Designing a minibinder for an acetyltransferase from Amedibacterium intestinale

Target sequence: MKKKIDLEIRPYVEADLKIILQLFKDTIYTVNKKDYDSKQLAAWVEGMNVEKFKTSLLCHETLVACINHQIVGFADMDKTGYLDHLYVHKDHQRKGIASALCDALEKQSKALGFETHSSITACRFFEKRGYKIIKKQEVLRNDTYLTNFVMKKENFTILKK

Starting binder: GGNRKEMKKMIEKMLKIVMKLKIKFQKIEDKLQAKFQKLADKMSEVRMSNMDDDKKFKKKLKLIKKLDVVSKKMDVVEKIQIILFYIERFLNNQ

Folding the sequences together gives this model.
Amino acid sequence: MKKKIDLEIRPYVEADLKIILQLFKDTIYTVNKKDYDSKQLAAWVEGMNVEKFKTSLLCHETLVACINHQIVGFADMDKTGYLDHLYVHKDHQRKGIASALCDALEKQSKALGFETHSSITACRFFEKRGYKIIKKQEVLRNDTYLTNFVMKKENFTILKK
Amino acid sequence: GGNRKEMKKMIEKMLKIVMKLKIKFQKIEDKLQAKFQKLADKMSEVRMSNMDDDKKFKKKLKLIKKLDVVSKKMDVVEKIQIILFYIERFLNNQ
């Protein structure tokens, strides 16, 4: 028996920032711990500049996912089609929330293609969405190297116009 | 009588003007898309560069502002193209 999820996708507002920051932190320390060690997770969380993060969310197309009026995920994409953030709460994994956020951002985008710098954890998700790995890279953050993958796909909806 | 002949002549003139405008705005759209892509390529270069995080962030904000200007111009062109589509449809239904 399938349980129906009452999922709402809405624009980010500045009042969401506090919850978004906690979601970012909690997701990294729980979901990403299977692919990154504790030093890397700490560097990822503590290396984030809150003012730059806030500015990015305001400058990008930023969406939040809600269940029962509680924020359970967020994502943002810039005008070039670069997916900067995609985070879903640990207790709401595998419910299609990440896909719903990506679908909404891609549908609104006029970019000819999409790009993301995917964590190790998220690579298979992006591959299933049609992204291809272009290169593996090491990014220095708080004196610690973190692995991610440059992944890209074309926006066939726009290209078929 | 003669009024129908003059009406058809006017509609044909209007359709010719609409066609010329459609070509003109398509060329403008193509130029704006090229400019947008050049800015997007620069953004990708900044993201992958070795510059320090503060400099990279400032460059990205500068490029975002330029992309916003081009995007707004592209939106105006799209609205004009939609208007031209409806004018052409109206004239063809006369």

All structures and outcomes here are computed predictions, with no assay behind them.

If we swap R47L and L61V into the starting binder, our first reference, does it hold the target differently? Yes, its predicted hold is far weaker. Binder R47 forms salt bridges with target D78 and E115 and packs against Y82, while binder L61 rests on target T55. The candidate has no reliable pose. Leucine cannot form those bridges, a plausible cause, though valine may contribute.

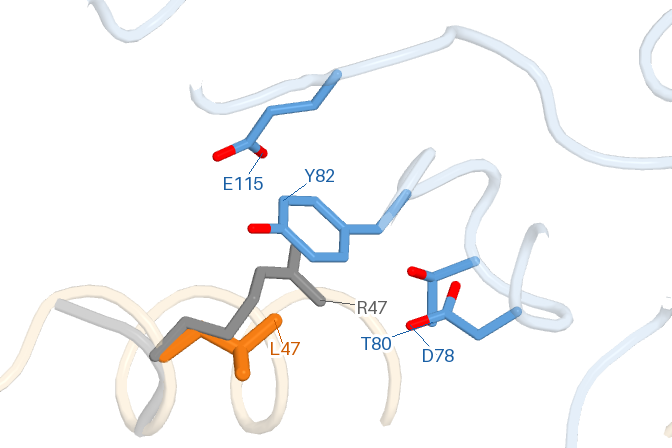
R47L overlaid on the reference pose near target D78, Y82 and E115, with the old side chain gray, the new orange and the target blue. Only one of the repeated predictions is pictured each time, with dashes for its possible hydrogen bonds; a bond that most other predictions lack is treated as absent in the text.

Do R47M and E78G affect binding? They seem to: predicted binding weakens sharply, and the binder's placement becomes uncertain. Methionine is long but uncharged, and glycine removes binder E78's salt bridge to target K110 and may loosen the second helix. Either could be responsible.

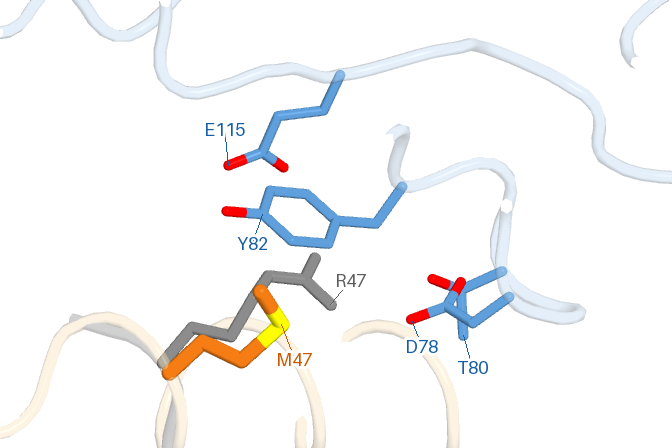
R47M overlaid on the reference pose near target D78, Y82 and E115.

Would F36T, S44A and F57D make the binder worse or better? Much worse, by prediction. In the reference, binder F36 lies against target K79, S44 grazes E115, and F57 covers K52 and T55. No convincing complex emerges for the candidate. Trading two aromatic rings for small polar groups probably sacrifices packing.

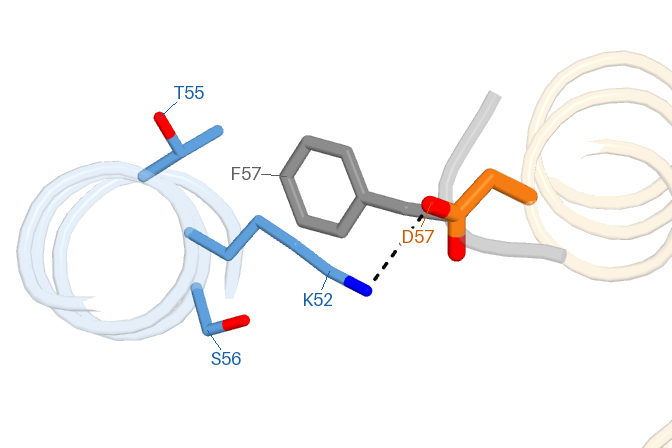
F57D beside target K52, T55 and S56.

Could M48I, D75R and E78R boost affinity? No, predicted binding stays about level. Binder position 48 gives up packing on target V150 for light contacts nearby. Both arginines forfeit salt bridges to target K110, and R75 sits near the like-charged K79. Possibly in compensation, binder S44 gains a hydrogen bond to target E115 and R47 packs against H117. The reference stays.

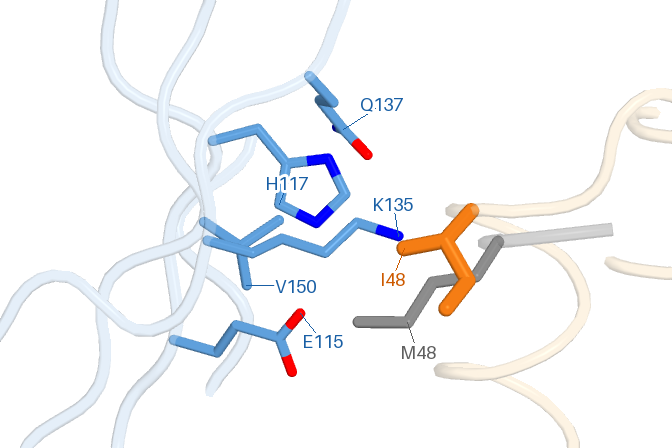
M48I beside target H117, K135, Q137 and V150.

With F36W, A40G and L61I swapped in, does the hold change? Yes, it is predicted to weaken. Binder W36 still lies against target K79, but G40 only skims T80 and I61 only skims T55, where their predecessors packed. Binder S71 also loses its packing on K79. A looser fit may explain the decline, though no one substitution can be blamed.

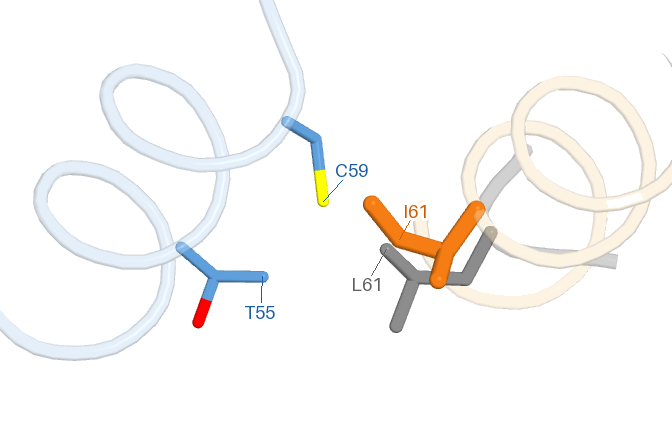
L61I beside target T55 and C59.

Do M48L and S71D make a difference? Apparently so: predicted binding improves. Binder L48 only brushes target V150, which methionine packed against. D71 keeps serine's packing on target K79 and adds salt bridges to K79 and K110, while binder E78 loses its bridge to K110. An acid reaching both lysines is the likelier benefit, although it is not tested alone. This candidate becomes the reference.

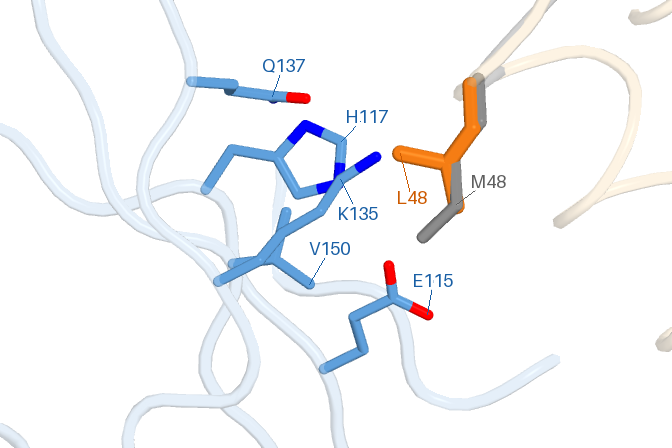
M48L beside target H117, K135, Q137 and V150.

Would E12N, M51L and L61M leave the binder worse or better? Neither, the prediction suggests. Binder positions 12, in the first helix, and 51, in the loop, make no lasting target contact before or after. M61 rests on target T55 as leucine does. The reference is unchanged.

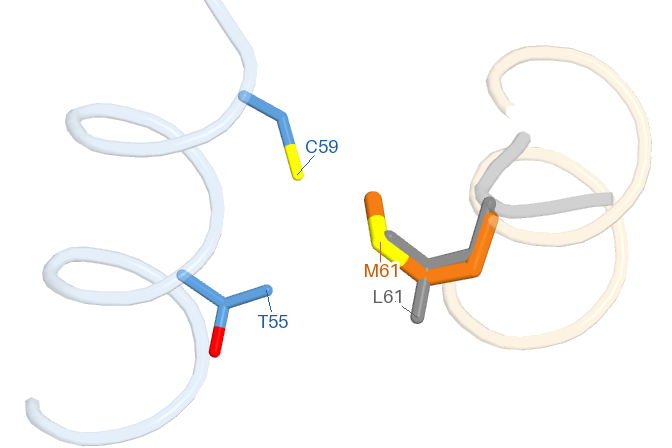
L61M beside target T55 and C59.

Could L61M alone strengthen binding? No, it is expected to stay about level. Here the binder's methionine only grazes target T55 and C59, so leucine's closer packing seems dispensable. The substitution is not kept.

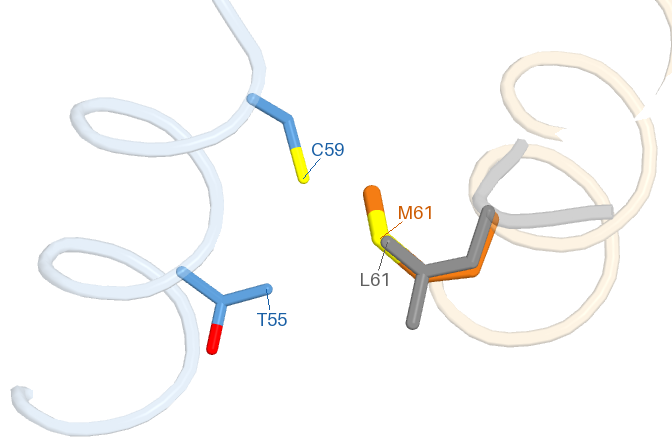
L61M with target T55 and C59.

If we introduce M43L and M74A, does the binder hold on differently? Not really, by prediction. Binder position 43 goes from packing on target T80 to lightly touching D78 and T80, and position 74 has no persistent contact either way. Neither methionine appears essential, and the reference stands.

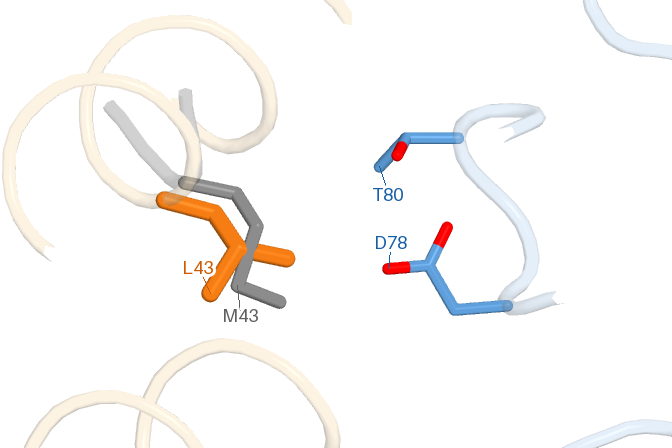
M43L beside target D78 and T80.

Do K42Q and L61M affect binding? They don't appear to in the prediction. Binder position 42 engages the target as neither lysine nor glutamine, and M61 again just brushes target T55 and C59. Neither substitution is carried forward.

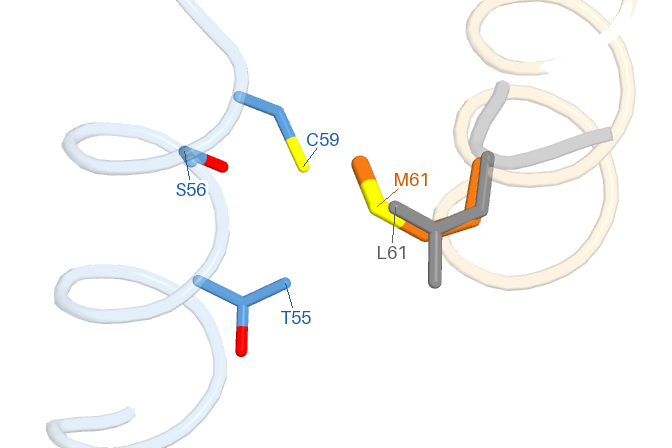
L61M beside target T55, S56 and C59.

Would R47K, L61I and L67A make binding worse or better? Far worse, as modelled, with no dependable pose. The candidate alters binder R47's contacts with target D78, E115 and Y82, L61's with T55, and L67's faint ones with K79 and T80. Lysine keeps the charge but lacks arginine's flat, multiply hydrogen-bonding tip. That may matter, though isoleucine at 61 also appears in an earlier weakened candidate.

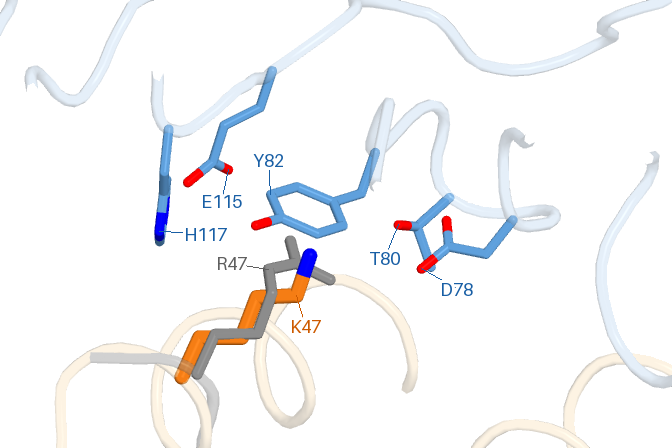
R47K overlaid on the reference pose near target D78, Y82, E115 and H117.

Could L48E, D54S and E78Q raise affinity? No, they are predicted to reduce it. Binder E48 replaces light leucine contacts with a negative charge near target E115, and S54 gives up aspartate's salt bridge to target K52. Binder position 78, previously disengaged, just grazes K110. Repulsion and the lost bridge are both plausible causes.

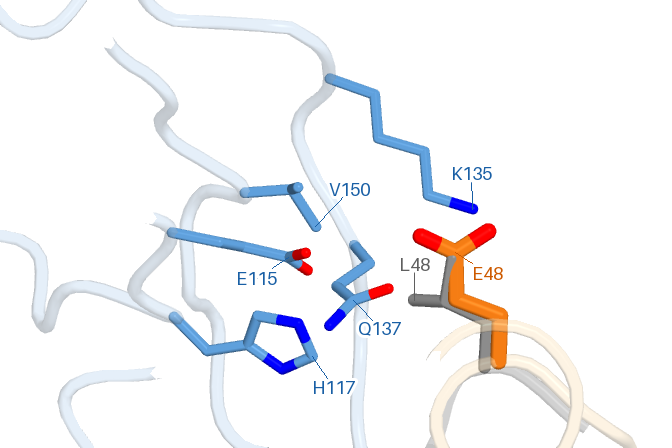
L48E beside target E115, H117 and V150.

If we swap in F36L, does the hold change? Yes, the binder is predicted to hold on better. Its position 36 shifts from target K79 to K110. Binder Q33 now hydrogen-bonds to the K110 backbone and packs against L112, and L67 settles on K79, although D68 loses its packing and D71 its salt bridge there. The smaller hydrophobic side chain may let the first helix sit closer to this target loop. This candidate is the new reference.

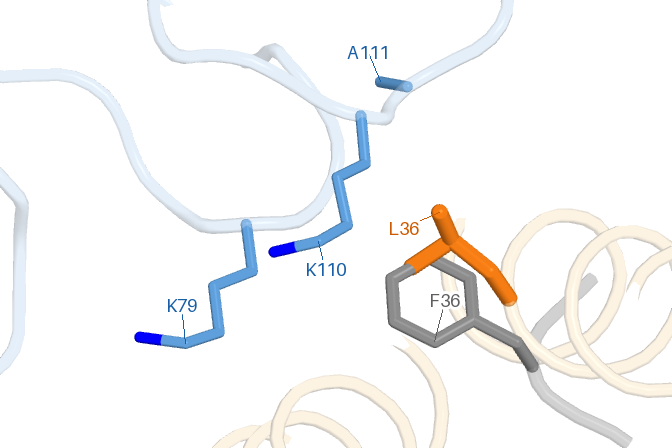
F36L beside target K79, K110 and A111.

Do Q33K and D71S affect binding? It seems so: predicted binding weakens. Binder K33 loses glutamine's hydrogen bond to the target K110 backbone and only skims L112 and I158. S71 still packs on target K79 but cannot form a salt bridge with K110, and binder E78 resumes its own. That replacement apparently falls short of offsetting the losses, so the reference stays.

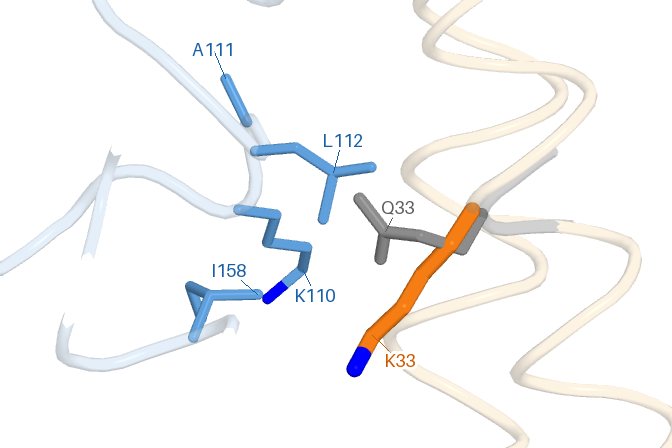
Q33K beside target K110, L112 and I158.

Would I64L, L67A and I82K make the binder worse or better? Better, according to the prediction. Binder position 64 moves from target C59 to D78, A67 keeps only slight contact with K79 and T80, and position 82 remains off the interface. Binder L61 gains packing on target T55 and D71 regains its bridge to K79. However, binder M43 stops packing on T80, and R47 and D68 lose their bridges to target D78 and K79, respectively. The second helix may be seated better, but these mixed changes do not clearly explain the gain. All three substitutions are kept.

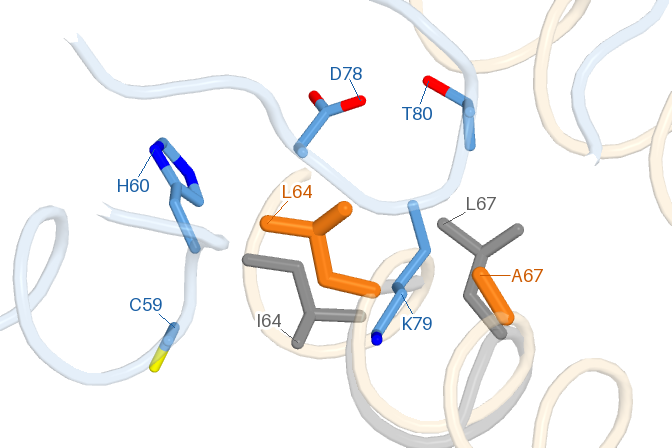
I64L and L67A beside target C59, H60, D78, K79 and T80.

That candidate is the best overall, carrying F36L, M48L, I64L, L67A, S71D and I82K. It has a confidently modelled interface and is predicted to bind far better than the start.

Final binder: GGNRKEMKKMIEKMLKIVMKLKIKFQKIEDKLQAKLQKLADKMSEVRLSNMDDDKKFKKKLKLLKKADVVDKKMDVVEKIQKILFYIERFLNNQ

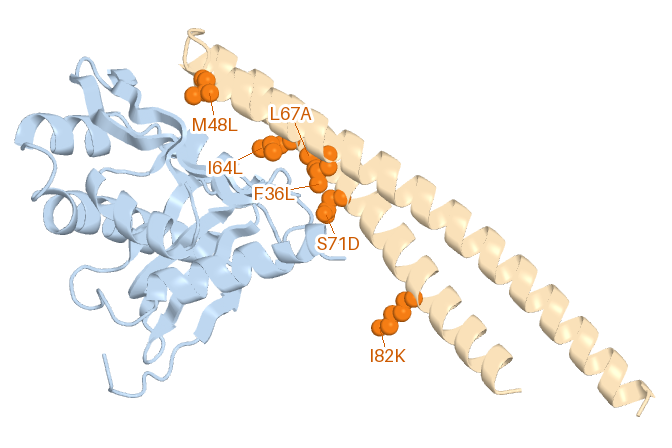
The final complex, with the target pale blue, the binder pale orange and side chains that differ from the start as orange spheres.

What does this target want from a binder? The predictions favor arginine at binder position 47, pairing with target E115 and packing against Y82 and H117, with S44 also hydrogen-bonding to E115. They favor acids facing the target's lysines: binder D54 at K52, D71 at K79 and K110, and D75 at K110, though D75 can be lost in one combination. Leucine at binder position 36, the only gain shown in isolation, packs on target T80 and K110, while Q33 meets the K110 backbone and L112. Nonpolar binder residues complete the interface: A40 on target T80, F57 on K52 and T55, L61 (where methionine is tolerated) on T55, L64 on D78 and M74 on K110.

The predictions argue against replacing binder R47, even with lysine, placing an acid at 48 near target E115, removing the acids at 54 and 71, putting lysine at 33, or stripping the packing from 36, 40 and 57. Each of these warnings comes from combined substitutions, so the individual costs remain uncertain.